Engineer: The target is a bacterial nucleotidyltransferase domain-containing protein, or possibly one domain of it, and the binder is a nanobody.

Target sequence: MSVRVWRTDREAVLARLRQWATELGRDPQVLAVVLFGSLARGDHTAASDADVLILLRESQEDFRDRIPRFLPVGLGVGADVFPYTLEEARRSLTEGWGVVRAALAEGQVLFERADDSPLPSLRRLLARSPR

Starting nanobody: QVQLQESGGGLVQAGDSLRLSCAASGRTSSIKLVGWFRQAPGKEREFVAGIWLKFGITHYADFVKGRFTISRDNVKNTVYLQMNSLKPEDTAVYYCAALDYDGYPLDEDDADYWGQGTQVTVSS

The predicted pose of the binder on its target:
């Protein structure tokens, strides 16, 4: 087959992601949800996963144990989720590891807690963190 | 399910360069993060550098100070550590480690797979 007939309905996937992020925001531990990567940029393929940073106030679980509770269902695409606590997100920026810098630089906010968003302070920290 | 094989170690003089390789085989499509650790005699194993294979995002320990560069070749399923301006204190066994999830931070306890290690010895 010389032509791959593929059409991801990006807007439908984004709509499902926004709904899912709103549902996550019912948990008061969830402060923000940010889509990044190729789907946020619009240069995705049919095989692309949604890349999602989830900012948590705090967590009693090690990072790898958090992931299953934050995986979306019914998106029509796969998802990679990054459920970082706020402290981990700050360390990601200051120590130069993880995905927070990429998420803040190119990301699309799917959910943000109106009265307690971490995003303004994280963006200020990004501006002061060379890398 | 995943096997890691380091290569490229050896004996060099201070100021020299070496390039270590970590070749992955088996179910390599599941690997998401790869890192290098090192252990000098009588010391604890310590993180050196890591790379998120999907994003190409790199992270380095503070002691690296721009001397080492981690990179990837996803076609060959290989991760490299380019070590420049080597010092005697860089003498250690260097281990490749991999995670099959998008972990944070890459910690010795978090790695799912380990290589056998390759010796790097830097003489003065």
């Amino acid at each position: 087959m010389s032509v791959r007939v593929w059409r991801t309905d990006r807007e439908a996937v984004l709509a499902r992601l926004r709904q899912w992020a709103t549902e996550l925001g019912r948990d008061p531990q969830v402060l923000a949800v940010v889509l990044f990567g190729s789907l946020a940029r619009g240069d995705h393929t049919a095989a692309s996963d949604a890349d999602v940073l989830i900012l948590l106030r705090e967590s009693q679980e090690d990072f790898r144990d958090r992931i299953p509770r934050f995986l979306p269902v019914g998106l029509g695409v796969g998802a990679d989720v990054f459920p970082y606590t706020l402290e981990e997100a700050r360390r990601s920026l200051t120590e130069g590891w993880g995905v927070v810098r990429a998420a803040l630089a190119e990301g699309q906010v799917l959910f943000e807690r109106a009265d307690d968003s971490p995003l303004p302070s994280l963006r200020r920290l990004l501006a002061r963190s060379p890398r | 399910q995943v096997q890691l094989q380091e290569s490229g170690g050896g004996l060099v003089q201070a100021g020299d360069s070496l390039r270590l390789s970590c070749a992955a085989s088996g179910r390599t499509s599941s690997i998401k993060l790869v890192g290098w650790f090192r252990q000098a005699p009588g010391k604890e194993r310590e993180f050196v550098a890591g790379i998120w294979l999907k994003f190409g995002i790199t992270h380095y320990a503070d002691f690296v100070k721009g001397r080492f560069t981690i990179s990837r070749d996803n076609v060959k399923n290989t991760v490299y550590l380019q070590m420049n301006s080597l010092k005697p204190e860089d003498t250690a066994v260097y281990y490749c480690a991999a995670l099959d999830y998008d972990g944070y931070p890459l910690d010795e306890d978090d790695a799912d797979y380990w290589g056998q290690g390759t010796q790097v010895t830097v003489s003065s």

Where is the site?

Analyst: It spans target strands carrying Asp51, Asp80 and Phe82, helical residues including Phe63 and Arg64, and a loop bearing Trp97 and Val99. Numbering runs sequentially along each chain, without an antibody scheme. The structures and binding changes all come from a computational model of the interface, not from measurement.

Engineer: The binder's His59, in CDR2, rests against target Trp97. Is His59 to Val a help, a hindrance, or neither?

Analyst: A predicted hindrance, so the starting design remains our reference, the best so far. No reliable pose emerges, but valine may be too short to replace the contact between rings.

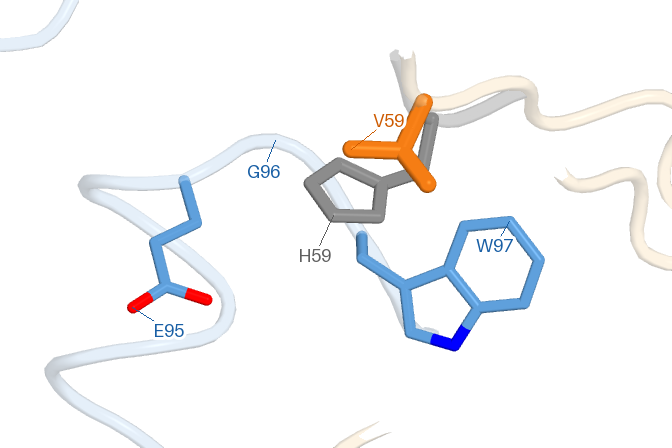
His59 to Val near target Gly96 and Trp97, with the old side chain gray, the new one orange and target residues blue. Each close-up shows one of several predicted models, with close polar atoms joined by dashes; the text follows the consensus of the predictions, so the two can differ.

Engineer: Tyr104, in the binder's CDR3, touches target Glu88 and Trp97. How does Tyr104 to His rank?

Analyst: Level with the reference in predicted binding, so tyrosine stays. Histidine keeps target Glu88 and trades Trp97 for Phe63, perhaps an even exchange.

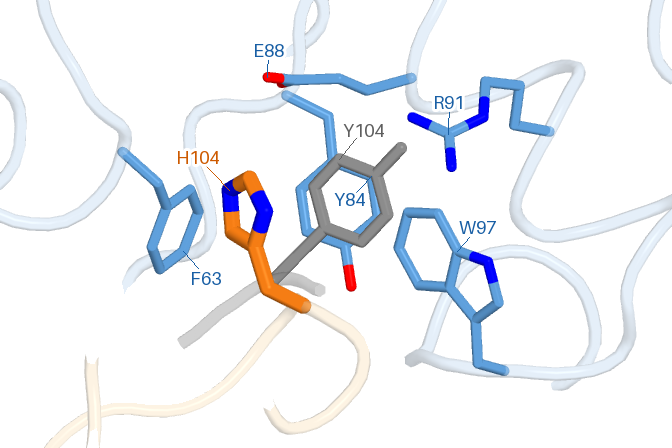
Tyr104 to His among target Phe63, Glu88 and Trp97.

Engineer: Binder Phe55 contacts target Phe36, Asp51, Phe82 and Val99, while binder Tyr101 meets target Phe63 and Arg64. What do Phe55 to Trp, Tyr101 to Phe and Tyr104 to Glu together do to affinity?

Analyst: They lower predicted affinity, and the pose is uncertain. Tryptophan might crowd its neighbours, or glutamate repel target Glu88, but no single swap can be blamed.

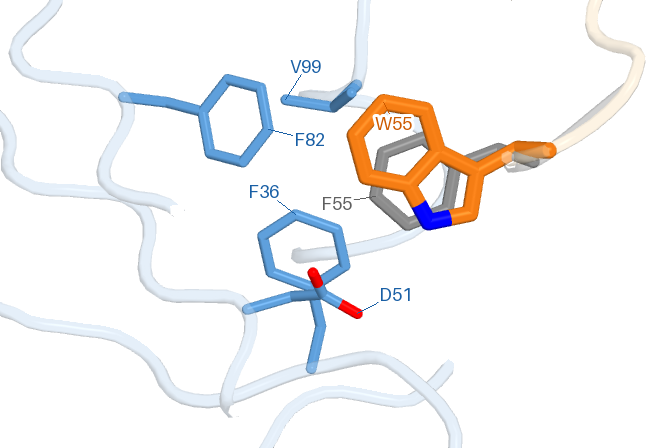
Phe55 to Trp beside target Phe36, Asp51, Phe82 and Val99.

Engineer: Lys54, in CDR2, forms salt bridges with target Asp51 and Asp80. Would you keep Lys54 to Phe or drop it?

Analyst: Drop it; modelled binding suffers. The new contacts are unclear, but a neutral ring cannot pair with two carboxylates, which likely explains the loss.

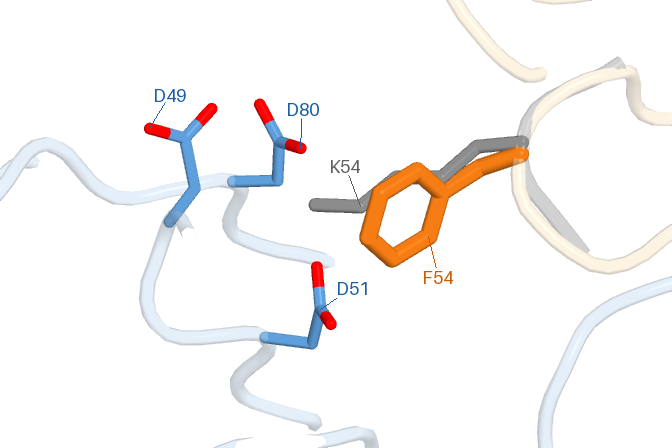
Lys54 to Phe, laid onto the earlier design's pose, near target Asp49, Asp51 and Asp80.

Engineer: Would you expect Lys54 to Tyr, replacing the same bridging lysine, to destabilise the complex?

Analyst: Yes, the complex is predicted to be less stable. This design also lacks a dependable pose. Tyrosine's hydroxyl can form hydrogen bonds, but apparently that is no substitute for positive charge.

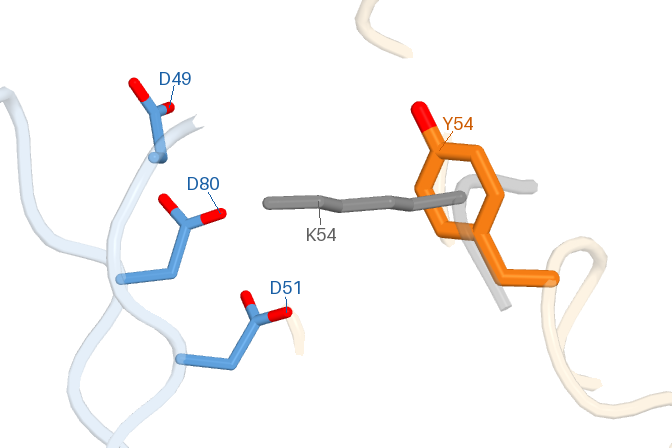
Lys54 to Tyr near target Asp49, Asp51 and Asp80.

Engineer: Asp109, in CDR3, has no lasting contact with the target. Could Asp109 to Ser cost the binder some grip?

Analyst: No, the computed grip stays about as before, and the reference is unchanged. The pose is uncertain, though the result suits a side chain with little part in the interface.

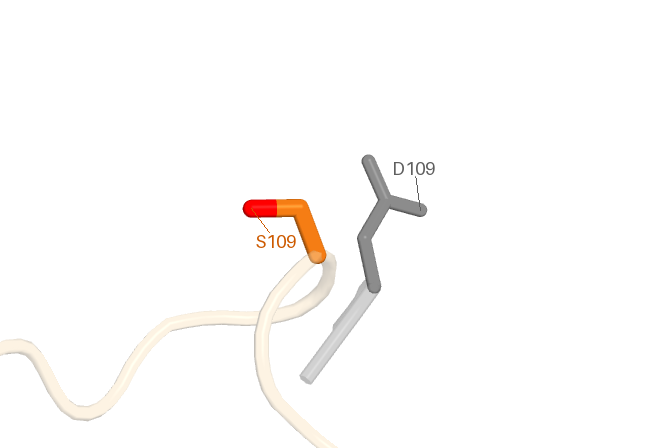
Asp109 to Ser, with no target residue close enough to draw.

Engineer: Gly103, also in CDR3, only grazes target Phe63. What is your verdict on Gly103 to Ala?

Analyst: Neither help nor hindrance in the prediction, so glycine stays. Alanine brushes target Phe63 and Trp97. Binder Leu33 also reaches that tryptophan, and binder Tyr104 gains packing and a hydrogen bond with target Arg91, yet these additions bring no clear benefit.

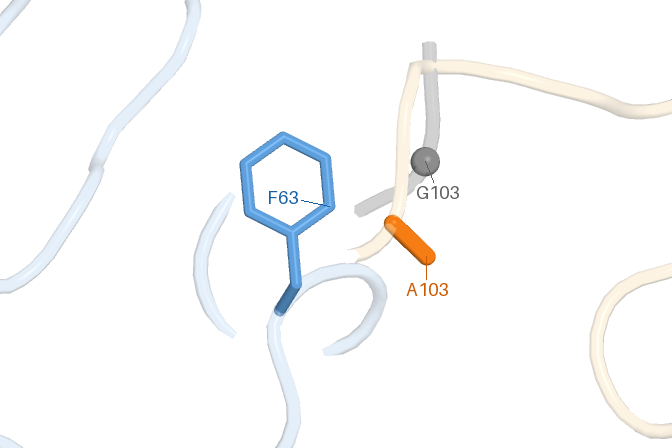
Gly103 to Ala beside target Phe63.

Engineer: Asp102, in CDR3, lies against target Phe82. Where does Asp102 to Thr rank against the reference?

Analyst: Far above it in predicted binding, making this the new reference. Threonine contacts target Phe63, Asp80 and Phe82 and hydrogen-bonds to the backbone of target Val81, while binder Tyr104 picks up target Ser92. The swap probably removes repulsion near the target's Asp80 while supplying a hydroxyl for bonding and a methyl for packing.

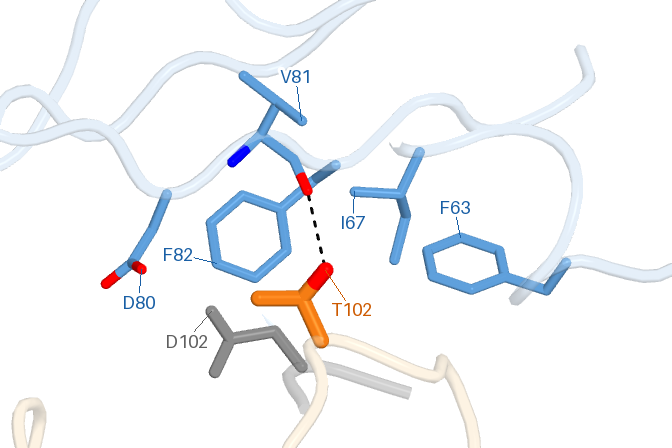
Asp102 to Thr among target Phe63, Asp80, Val81 and Phe82.

Engineer: Leu106, in CDR3, makes no consistent target contact. What does Leu106 to His do to affinity?

Analyst: It lowers computed affinity, so the reference stands. Histidine hydrogen-bonds to target Glu95, but binder Tyr104 loses its packing against target Ser92. The new bond may not repay that disturbance.

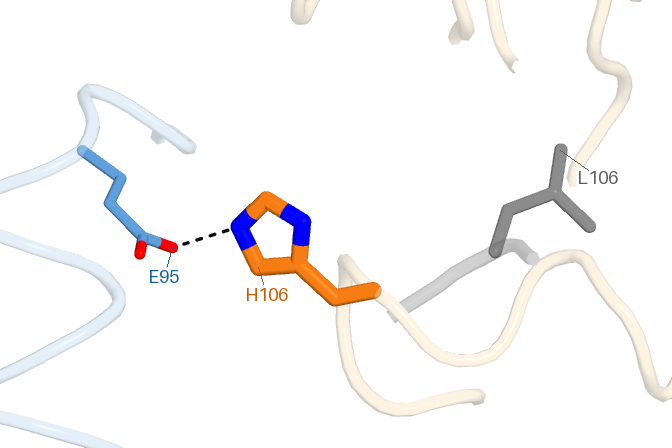
Leu106 to His near target Glu95, with the old binder laid onto the new pose.

Engineer: Binder Trp52 now touches target Phe82 and Val99, as does binder Phe55, which also meets target Phe36 and Asp51. Binder Tyr104 contacts target Tyr84, Arg91, Ser92 and Trp97. Would you keep a design combining Trp52 to Tyr, Phe55 to Leu and Tyr104 to Phe?

Analyst: Keep it; predicted binding improves greatly, and it becomes the reference. Tyr52 meets target Phe82, Gly98 and Val99; Leu55 meets target Phe36, Asp51 and Phe82; and Phe104 meets target Phe63, Tyr84, Glu88 and Trp97. Binder Lys32 gains packing with target Asp80, and binder Lys54 bonds to target Asp49's backbone. Smaller side chains may seat the loops better, though this design alone cannot divide the credit.

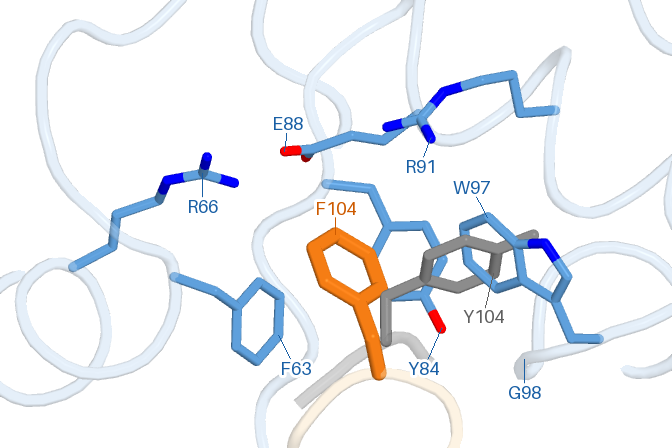
Tyr104 to Phe among target Phe63, Tyr84, Glu88 and Trp97.

Engineer: With binder Leu55 against target Phe36, Asp51 and Phe82, would reverting Leu55 to Phe destabilise the complex?

Analyst: Yes, the model expects a large loss of stability. The ring touches the same three residues, but the binder's Lys32 packing and Lys54 backbone bond vanish, and its Phe104 leaves target Phe63. So leucine itself matters here, probably because a bulkier ring displaces other contacts.

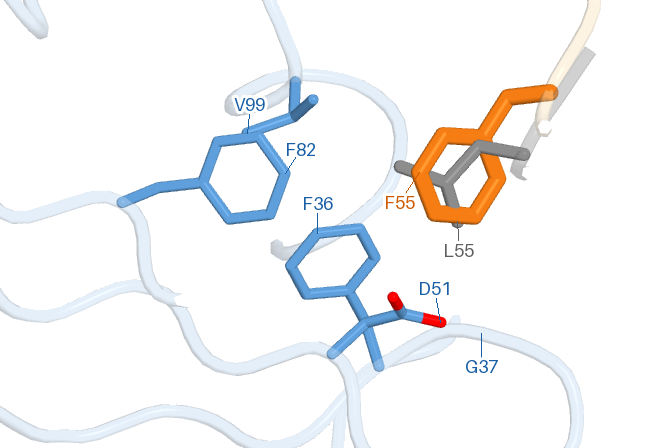
Leu55 to Phe beside target Phe36, Asp51 and Phe82.

Engineer: Tyr52, in CDR2, covers target Phe82, Gly98 and Val99. Could Tyr52 to Lys loosen the grip?

Analyst: Yes, the predicted grip loosens sharply. Without a trustworthy pose, I can only infer that a flexible, charged chain suits this nonpolar patch much less than a ring does.

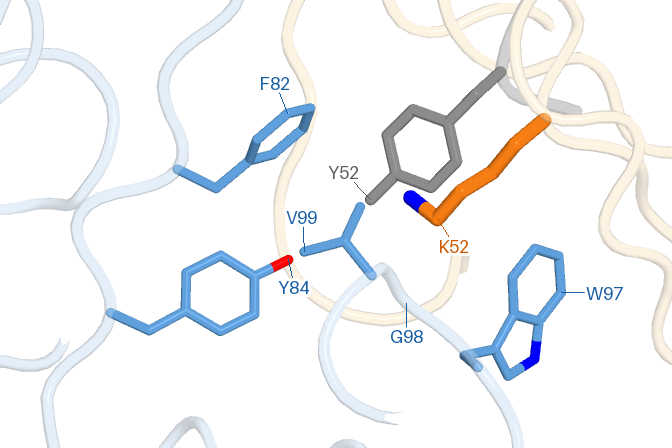
Tyr52 to Lys near target Phe82, Gly98 and Val99.

Engineer: Ile57, in CDR2, leans on target Val99. Does Ile57 to Lys help, hinder, or do neither?

Analyst: It is a large hindrance to modelled binding. Lysine loses that contact and merely skims target Ala102, suggesting that isoleucine's hydrophobic packing is valuable.

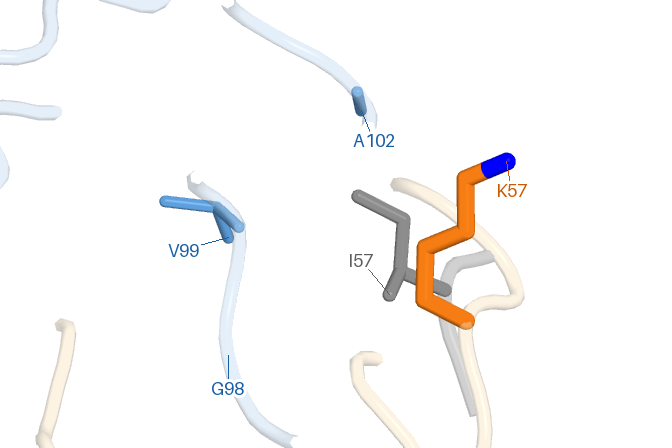
Ile57 to Lys near target Val99 and Ala102.

Engineer: Lys32, in CDR1, forms a salt bridge with target Asp80. Binder His59 touches target Trp97 and bonds to target Gly96's backbone, and binder Asp100 brushes target Arg64. How does a design with Lys32 to Asn, His59 to Ile and Asp100 to Gln rank?

Analyst: Far below the reference in predicted binding, with no settled pose. Losing the salt bridge and the histidine ring could both contribute, but the three effects cannot be separated.

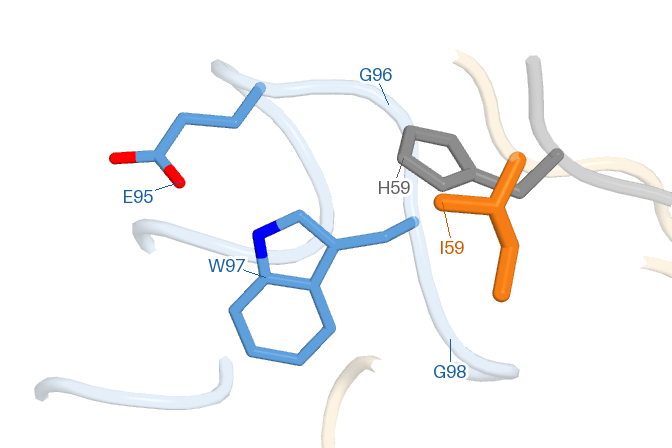
His59 to Ile near target Gly96 and Trp97.

Engineer: Binder Leu106 still lacks a steady target contact. What does Leu106 to His do to affinity in the present reference?

Analyst: It raises predicted affinity, and this design becomes the reference. Histidine now lies against target Trp97, and binder His59 gains packing with target Gly96, although binder Lys54 loses its backbone bond. The same swap hurts before the changes at binder positions 52, 55 and 104, so those probably alter where histidine can settle.

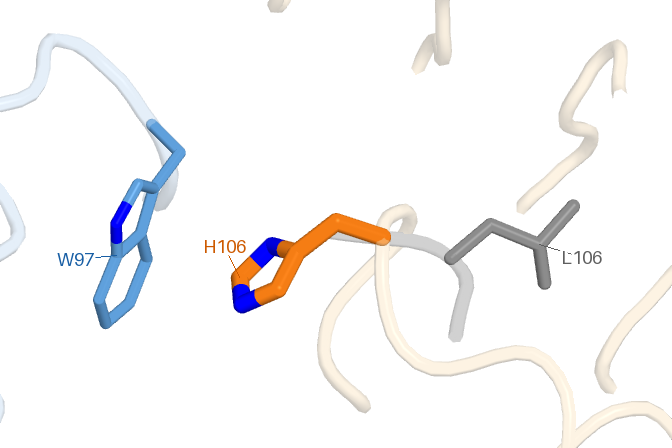
Leu106 to His beside target Trp97.

Engineer: Binder Lys32 pairs with target Asp80. Would you keep or drop Lys32 to Arg?

Analyst: Either way; computed binding hardly shifts, so lysine stays. Arginine makes the same salt bridge, suggesting that charge matters more than shape here.

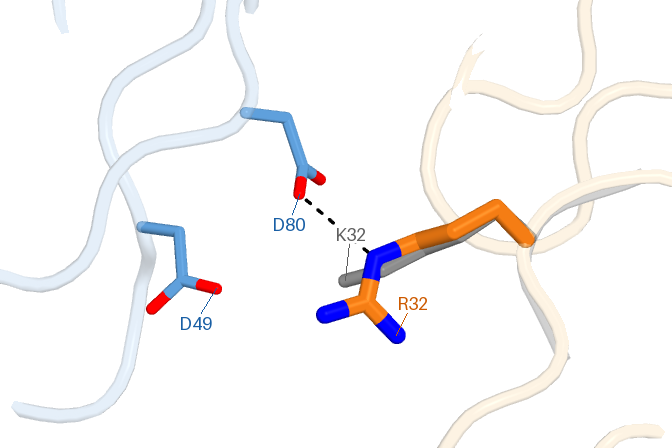
Lys32 to Arg near target Asp49 and Asp80.

Engineer: Pro105, in CDR3, has no persistent target contact. Would you expect Pro105 to Gly to destabilise the complex?

Analyst: No, the complex is predicted to be more stable, and the swap carries forward. Glycine makes no steady contact either, and binder His59 loses its hold on target Gly96, so contacts don't explain the gain. A freer backbone might relieve loop strain.

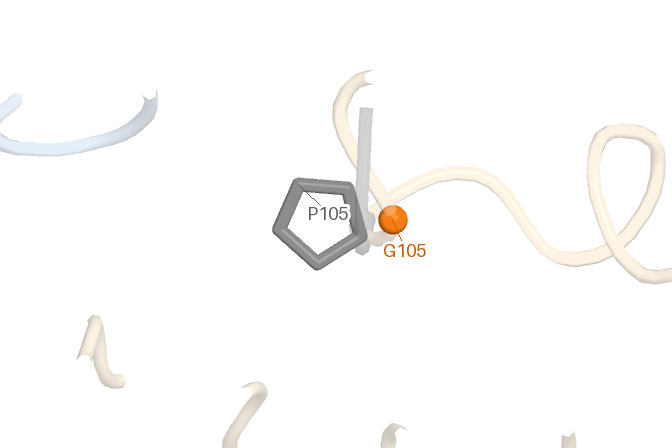
Pro105 to Gly, with no target residue near enough to show.

Engineer: Which design is best overall?

Analyst: That last one, with predicted binding far better than at the start. It carries Trp52 to Tyr, Phe55 to Leu, Asp102 to Thr, Tyr104 to Phe, Pro105 to Gly and Leu106 to His.

Final nanobody: QVQLQESGGGLVQAGDSLRLSCAASGRTSSIKLVGWFRQAPGKEREFVAGIYLKLGITHYADFVKGRFTISRDNVKNTVYLQMNSLKPEDTAVYYCAALDYTGFGHDEDDADYWGQGTQVTVSS

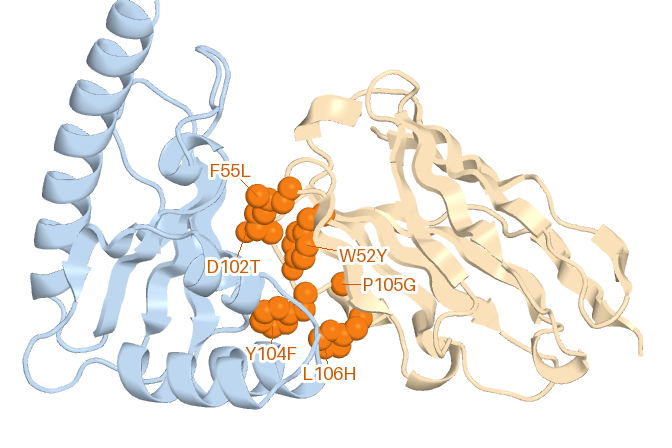
The final complex, with the target pale blue, the binder pale orange and side chains that differ from the start as orange spheres.

Engineer: What does this target want from a binder?

Analyst: The predictions favor positive charge facing target Asp51 and Asp80, supplied by binder Lys54 and either lysine or arginine at 32. Nearby, they favor neutral Thr102, which bonds to the target's backbone. The nonpolar surface around target Phe36, Phe82 and Val99 suits a ring at binder position 52, leucine at 55 and isoleucine at 57.

Binder His59, Phe104 and His106 gather around target Trp97, though the benefit of His106 depends on the surrounding design, and glycine is preferred to proline at 105. Binder Tyr101, Asp100 and Asp112 engage target Arg64, but none is tested alone.

The predictions argue against aromatics at binder position 54, lysine at 52 or 57, extra bulk at 55, valine at 59 and aspartate at 102.